Editing an antibody against a DUF2283 protein

The target is a DUF2283 domain-containing protein from Actinomycetes.

Target sequence: MRTTFDAEADAVYMAPVPEIAPGRSARNEVVETSGGTVVFDFDQAGMLLGVEVLGATNLLSGAFLAGAERIDQQ

Starting antibody Fv, with heavy (HC) and light (LC) chains each numbered sequentially: VH: EVQLVESGGGLVQPGGSLRLSCAASGFTISSFAIHWVRQSPGKGLEWVARINPQYGDTRYADSVKGRFTISADTSKNTAYLQMNSLRAEDTAIYYCSRGSRLLTNLLHYWGQGTLVTVSS VL: DIQMTQSPILLSASVGDRVTITCRASQDVGNQVAWYQQRTNGSPRLLIYSGSQLASGVPSRFSGSRSGTDFTLTISSLQPEDEADYYCQQTYELPVTFGAGTKVEIK

Predicted complex (target, then binder):
């Protein structure tokens, strides 16, 4: 599972697979919480392709974030 | 840091063409939806086009469909807007913007904009 | 296309005032409305997403709320740096569409 953290946007993306082929994403489900937004991405067969967490520092532990691949560090 | 830098704007006559560039840094452009949005005194903010590698599609506003083409070059980490058959009403500041990874229509990051003037 | 009707067009207020800007969607968009700030000679900056979620780095004096298809941006105590144009946007479907804007100026 690949987990990336964009600290500038306060966003985490989690995917069970390293790459998603173009055209696989069919629909999103969006869950609003008091601390942020969680978005689930599904293909046409209903398989979960990925999850995005907006408000990541509110919804995810510091230990979890420390283990994520930073995409805002070069 | 995430940055978007537009370039390629300028003065062009009606019927002419321009290609705008949106150079991205701090992320891989092929992983995110990229939009072009334009701003003019007469029309305010107006969405122009989106390229979305997640859905494998390009989408265009009706006002530009058939005249404008959005594309991306992953080797240069740059998106483009090819504008053909330009009209006076295309005069605007053109911004590129990046959505979040999955909320692709949320315009999280914006460039500084590049001015396109279509005039005789 | 979904129309976003924003009011007022111009708002003049003093430092410390509570300021409200409204935006009505022409159809149900759920919570999928964002608010942007644009200072003179600047680019739009995301303030609020999903109707009420505060974007990273945005001061807590900004808040958003929804009642049906009516959305409100509130600045609880206006500061000098809040002088700017403000825009709503529906993020529900393409073409995404924007309100006409509200100019907030300091008296």
């Amino acid at each position: 599972m690949r987990t990336t953290f964009d600290a500038e946007a306060d966003a985490v993306y989690m995917a069970p697979v390293p790459e998603i082929a173009p055209g696989r994403s069919a629909r999103n489900e969006v869950v609003e919480t008091s601390g942020g937004t969680v978005v689930f991405d599904f293909d046409q067969a209903g398989m979960l392709l990925g999850v995005e967490v907006l408000g990541a520092t509110n919804l995810l532990s510091g230990a979890f974030l420390a283990g994520a691949e930073r995409i805002d560090q070069q | 840091e995430v940055q978007l830098v537009e370039s390629g704007g300028g003065l062009v006559q009606p019927g002419g063409s321009l290609r705008l560039s949106c150079a991205a840094s701090g992320f891989t452009i092929s992983s995110f939806a990229i939009h072009w949005v334009r701003q003019s005194p007469g029309k305010g903010l107006e969405w122009v086009a989106r390229i979305n590698p997640q859905y494998g599609d390009t989408r265009y506003a009706d006002s530009v469909k058939g005249r404008f083409t959005i594309s991306a070059d992953t080797s240069k980490n740059t998106a483009y807007l090819q504008m053909n058959s330009l009209r006076a009403e295309d005069t605007a500041i053109y911004y590129c913007s990046r959505g979040s990874r999955l909320l692709t229509n949320l315009l999280h990051y914006w460039g500084q904009g590049t001015l396109v003037t279509v005039s005789s | 296309d979904i129309q976003m009707t924003q009011s007022p067009i111009l708002l003049s207020a003093s430092v410390g005032d509570r300021v409200t800007i409204t935006c009505r969607a022409s159809q149900d968009v759920g919570n999928q409305v964002a608010w942007y700030q644009q200072r003179t000679n600047g680019s739009p900056r995301l303030l609020i997403y999903s109707g009420s979620q505060l974007a990273s780095g945005v001061p807590s004096r900004f808040s958003g709320s929804r009642s049906g298809t009516d959305f409100t941006l509130t600045i609880s105590s206006l500061q000098p740096e809040d002088e700017a144009d403000y825009y709503c946007q529906q993020t529900y479907e393409l073409p995404v569409t924007f309100g006409a804007g509200t100019k907030v100026e300091i008296k």

All structures and outcomes here come from computational predictions of the interface, not from measurements.

Problem: Does LC Gln53His improve the modelled fit with the target?

Solution: Yes, predicted binding improves, and this design becomes the parent sequence. In CDR-L2, glutamine hydrogen-bonds to the backbone of target Thr33 and Gly36 and rests against Gly36. Histidine keeps all this, adds a hydrogen bond to target Glu32 and packs against Ser34. Its ring, both flat and polar, seems well suited to this turn and its acidic neighbour.

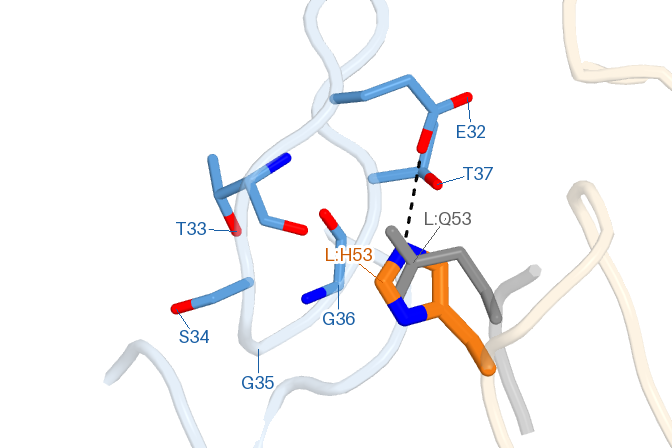
LC Gln53His beside target Glu32 through Thr37, with the old side chain gray, the new one orange and target residues blue. Throughout, dashed lines are the polar contacts of just the one model drawn; only those that persist from model to model count as bonds in the text.

Problem: With HC Phe27Gly, Leu102Asn and Leu106Tyr plus LC Asn31Ser, would the model hold the target more firmly?

Solution: No, far less firmly, so the parent sequence stays. The complex can no longer be placed reliably. In the parent, HC Leu102 of CDR-H3 nestles against target Tyr13, Val39, Asp41, Val51 and Glu52, while the other edited residues make little or no contact. Putting polar asparagine in that partly greasy site is a plausible cause, though the edits are not separated.

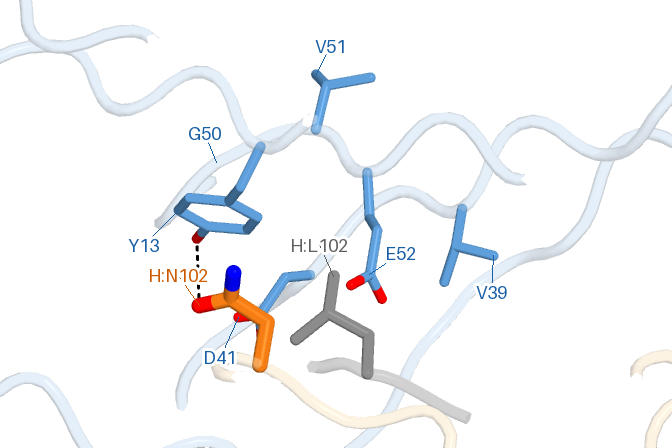
HC Leu102Asn with target Tyr13, Val39, Asp41, Gly50, Val51 and Glu52.

Problem: HC Gln54Thr with LC Ser50Tyr: good idea or bad idea?

Solution: Bad idea; predicted binding drops, and both edits are discarded. HC Gln54 in CDR-H2 forms backbone hydrogen bonds with target Gly23 and Ser25, which threonine only brushes. In CDR-L2, tyrosine lies against target Val30 and Glu32 but gives up serine's hydrogen bonds to Glu32 and Thr37. Either loss could matter.

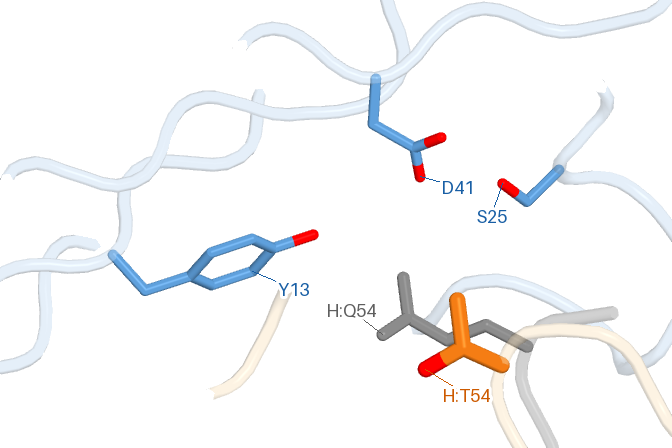
HC Gln54Thr with target Tyr13, Ser25 and Asp41.

Problem: Is the set HC Thr28Ala, Pro53Arg, Leu106Asn and Tyr109Thr an upgrade?

Solution: No, a predicted downgrade, and the parent sequence stands. HC Tyr109, at the end of CDR-H3, hydrogen-bonds to target Asp6 and the Ala9 backbone while covering Asp6, Glu8 and Ala9. The shorter threonine manages only a hydrogen bond to Glu8. That loss may outweigh the backbone bond HC Arg53 gains with target Gly23. The other edited positions scarcely meet the target.

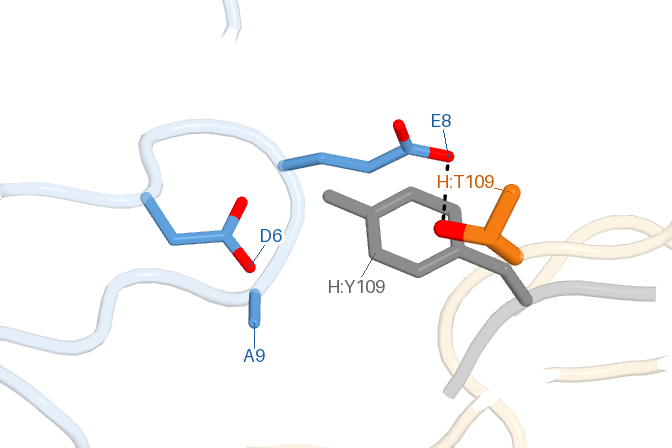
HC Tyr109Thr with target Asp6, Glu8 and Ala9.

Problem: Do HC Tyr55Asn and LC Ser50Asn improve complementarity?

Solution: No, predicted binding is essentially unchanged, and neither is kept. HC position 55 in CDR-H2 stops packing against target Ser25. LC Asn50 still hydrogen-bonds to target Thr37, but not to Glu32. The lost contacts appear dispensable in this setting.

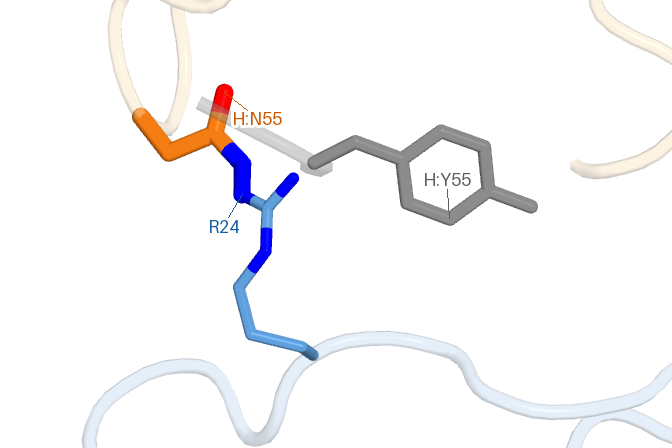
HC Tyr55Asn near target Arg24, with the old binder laid onto the new pose.

Problem: With HC Tyr55Arg and Gly56Asp plus LC Val33Leu and Val96Ile, would the modelled grip be firmer?

Solution: Yes, firmer, and all these edits enter the parent sequence. Where tyrosine simply leans on target Ser25, HC Arg55 hydrogen-bonds to its side chain and backbone and packs along Ala26 too. A long, flexible hydrogen-bond donor plausibly suits this exposed stretch. HC Asp56 only grazes target Gly23 and the LC edits make no lasting contact, so arginine is the likeliest contributor, though it is not tested alone.

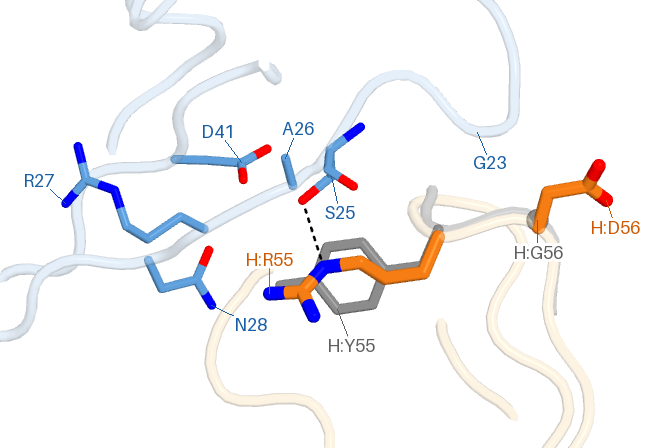
HC Tyr55Arg and Gly56Asp with target Gly23, Ser25, Ala26, Arg27, Asn28 and Asp41.

Problem: Is HC Phe32Tyr a good idea or a bad one?

Solution: Neither, really. Predicted binding holds steady, and phenylalanine stays. Both rings at this CDR-H1 position just skim target Ile71, and the added hydroxyl finds no partner on the target.

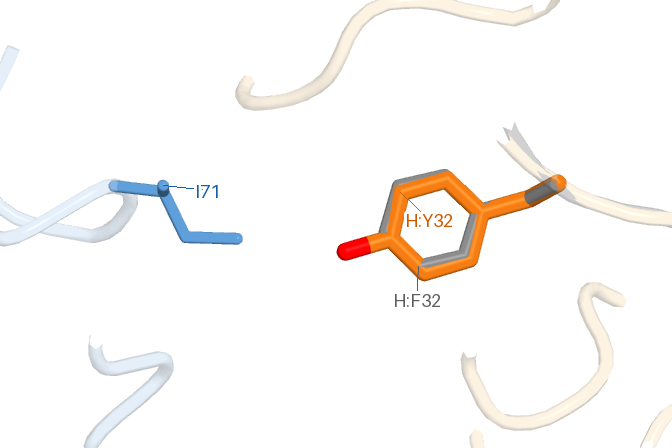
HC Phe32Tyr beside target Ile71.

Problem: Do HC Gly26Lys, Gln54Glu, Arg98Asp and Tyr109Ile add up to an upgrade?

Solution: No, the prediction is a downgrade, and the set is dropped. HC Arg98 in CDR-H3 forms a salt bridge with target Asp6, which a like-charged aspartate cannot do. HC Ile109 also loses tyrosine's hydrogen bond to Asp6 and most of its packing. HC Glu54 lets go of the target backbone from Gly23 to Ser25, while HC Lys26 only brushes the target's tail. The blame cannot be divided among them.

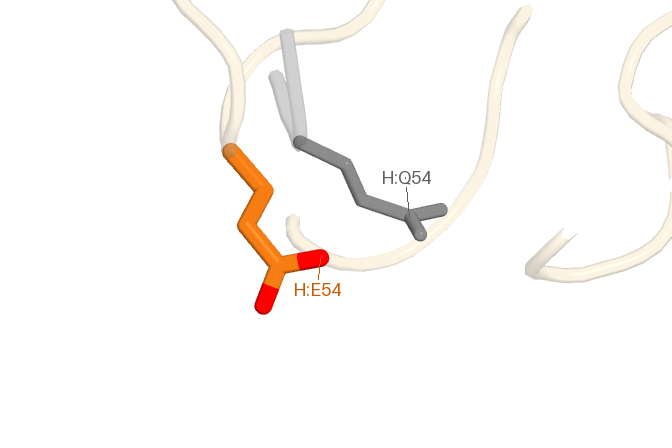
HC Gln54Glu, with the old binder laid onto the new pose and no target residue close enough to draw.

Problem: Do HC Gln54Asn and His108Phe make the surfaces fit better?

Solution: Yes, predicted binding improves, giving a new parent sequence. Asparagine preserves the backbone hydrogen bonds to target Gly23, Arg24 and Ser25. In CDR-H3, phenylalanine keeps histidine's contact with target Ala9 and also reaches Leu54. A nonpolar side chain may suit these nonpolar neighbours better, although either edit could be responsible and some contacts elsewhere fade.

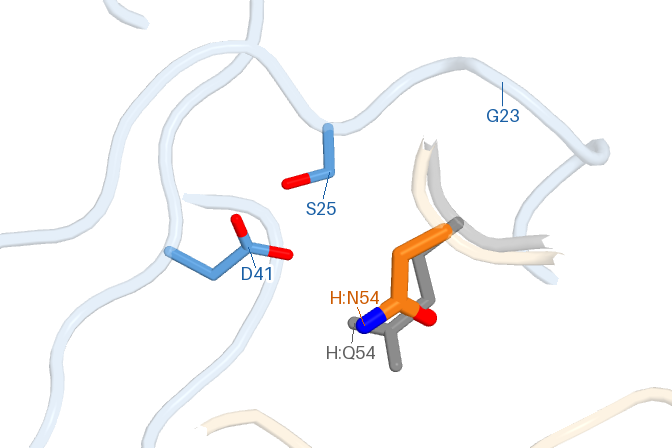
HC Gln54Asn with target Gly23, Ser25 and Asp41.

Problem: Would HC Arg101Leu give a firmer hold in the model?

Solution: No, a looser one, so arginine remains. Both residues at this CDR-H3 position pack against target Tyr13 and hydrogen-bond through their backbone to Glu52. These contacts do not explain the decline. Arginine's positive charge may be useful near acidic Glu52, but that is an inference.

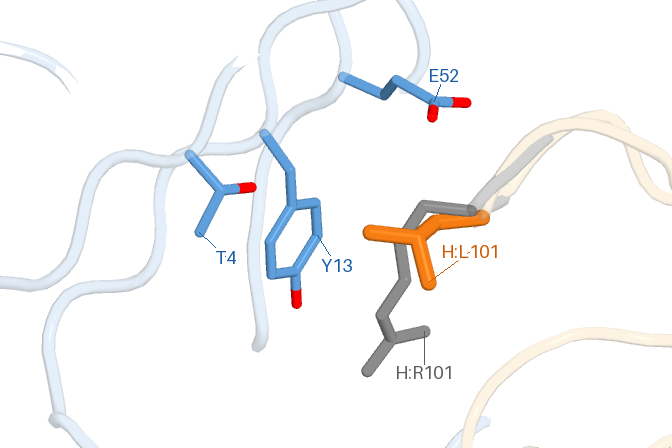
HC Arg101Leu with target Thr4, Tyr13 and Glu52.

Problem: What about HC Pro53Leu with Asn54Ala, good idea or bad?

Solution: Bad idea; expected affinity falls, and the parent sequence is retained. Leucine loses proline's backbone bond to target Gly23. Alanine keeps its own bond to Gly23 but loses those to Arg24 and Ser25. Nearby HC Arg55 trades the target Ser25 backbone for Asn28. Because the lost bonds involve the main chain, the edits probably act by changing how CDR-H2 sits.

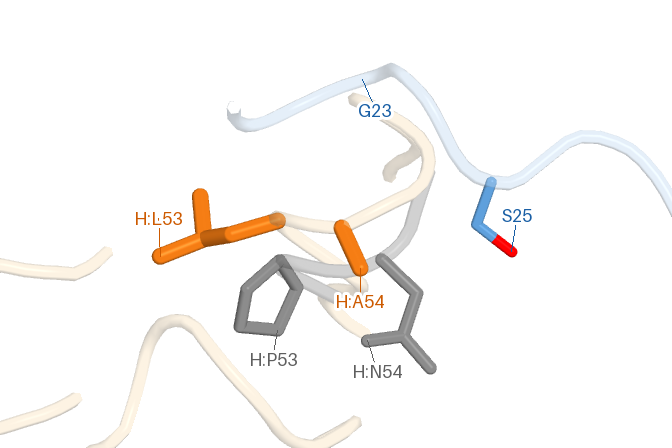
HC Asn54Ala and Pro53Leu with target Gly23 and Ser25.

Problem: Is HC Phe108Ile with LC Gly30Glu, Glu93Asp and Ile96Val an upgrade?

Solution: Yes, a predicted upgrade, and the set joins the parent sequence, returning LC position 96 to valine. Isoleucine still packs against target Ala9 but no longer against Leu54, and HC Arg55 loses its bond to the target Ser25 side chain. None of the edited LC residues steadily touches the target. The contacts leave this gain unexplained, though they suggest HC position 108 need not reach Leu54.

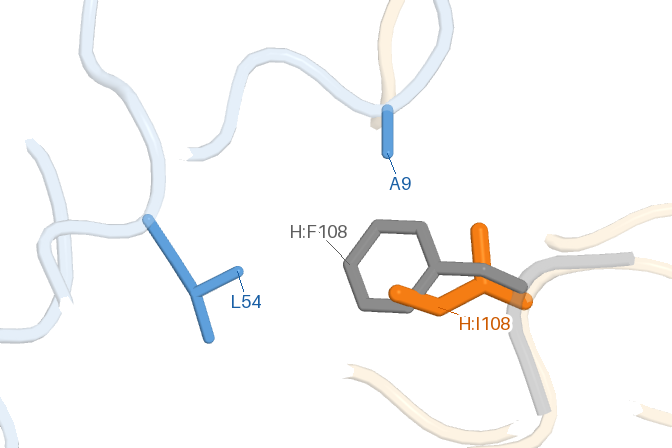
HC Phe108Ile with target Ala9 and Leu54.

Problem: Do HC Thr28His and Leu103Gly plus LC Gln32Ile and Ser56Gly improve complementarity?

Solution: No, predicted binding worsens sharply, and none is kept. HC Leu103 in CDR-H3 covers target Val39 and Leu54. Glycine makes a backbone bond to target Glu52 but has no side chain to cover that hydrophobic patch, which is the likeliest problem among these edits. LC Gly56 gains a backbone bond to target Glu8, evidently without rescuing the design. The other edited residues have no stable target contact.

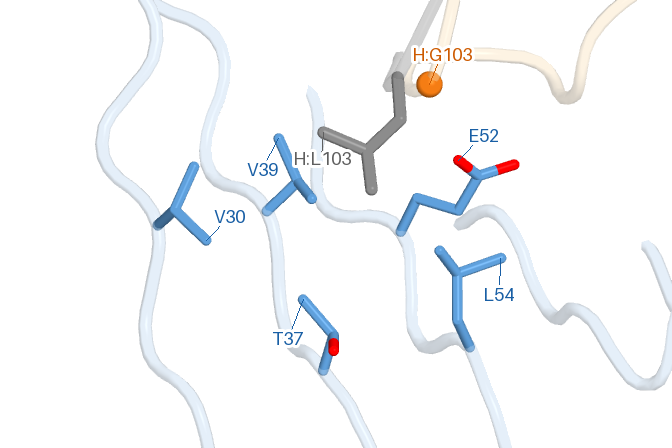
HC Leu103Gly with target Val30, Thr37, Val39, Glu52 and Leu54.

Problem: Would the model hold on more tightly with HC Leu102Gln?

Solution: No, much less tightly, so leucine stays. Glutamine keeps the backbone bonds to target Asn28 and Glu52 and most of the packing, but loses touch with Val51. Burying a polar amide against target Tyr13 and Val39 probably costs more than it returns. This single edit supports the earlier suspicion about asparagine here.

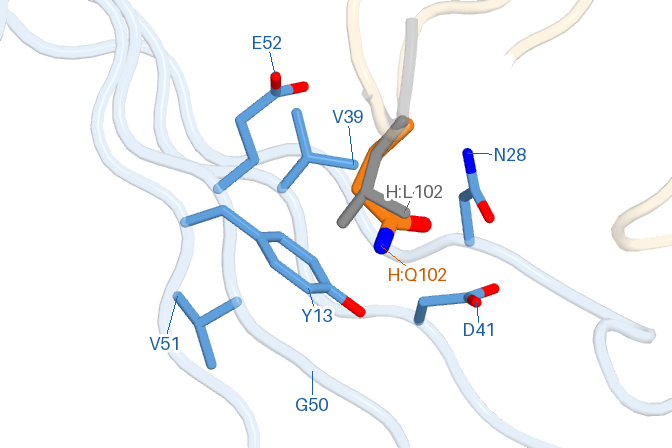
HC Leu102Gln with target Tyr13, Asn28, Val39, Asp41, Gly50, Val51 and Glu52.

Problem: Is HC Leu102Phe a good idea or a bad idea?

Solution: Bad idea; predicted affinity drops steeply, and the edit is rejected. Phenylalanine keeps leucine's contacts and also reaches target Ile20 and Gly50. Yet HC Arg98 loses its salt bridge to target Asp6, and HC Ile108 comes away from Ala9. The larger ring may fit only by displacing the rest of CDR-H3, so the site seems to select for shape as well as hydrophobicity.

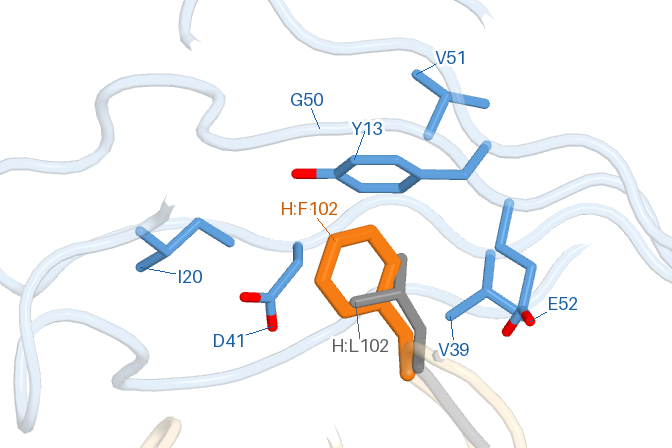
HC Leu102Phe with target Tyr13, Ile20, Val39, Asp41, Gly50, Val51 and Glu52.

The best design is the parent sequence from round 12, predicted to bind far better than the start, with a confidently modelled interface. It carries HC Gln54Asn, Tyr55Arg, Gly56Asp and His108Ile, and LC Gly30Glu, Val33Leu, Gln53His and Glu93Asp.

Final sequence: VH: EVQLVESGGGLVQPGGSLRLSCAASGFTISSFAIHWVRQSPGKGLEWVARINPNRDDTRYADSVKGRFTISADTSKNTAYLQMNSLRAEDTAIYYCSRGSRLLTNLLIYWGQGTLVTVSS VL: DIQMTQSPILLSASVGDRVTITCRASQDVENQLAWYQQRTNGSPRLLIYSGSHLASGVPSRFSGSRSGTDFTLTISSLQPEDEADYYCQQTYDLPVTFGAGTKVEIK

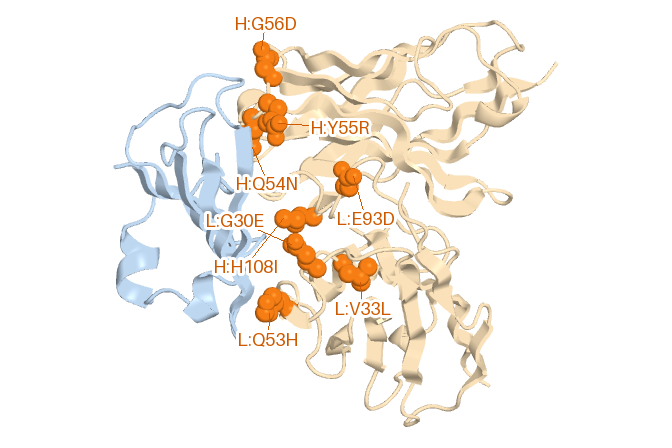
The whole final complex, with the target pale blue, the binder pale orange and side chains that differ from the start as orange spheres.

The predictions favor an interface centred on CDR-H3. Leucine is preferred at HC 102, against target Tyr13, Val39 and Val51, and probably at HC 103, over target Val39 and Leu54. Arginine outperforms leucine at HC 101. The better designs also keep HC Arg98 and Tyr109 engaged with target Asp6, with a nonpolar residue at HC 108 beside Ala9.

Around that centre, the predictions favor hydrogen bonding: histidine at LC 53 for target Glu32, Thr33 and Gly36, a small polar residue at LC 50 for Thr37, and HC Pro53, Asn54 and Arg55 along the target backbone from Gly23 to Ala26. They disfavor polar or bulkier replacements for HC Leu102, and combinations that strip away the HC Leu103 side chain, abandon target Asp6 or loosen the backbone pairing of CDR-H2.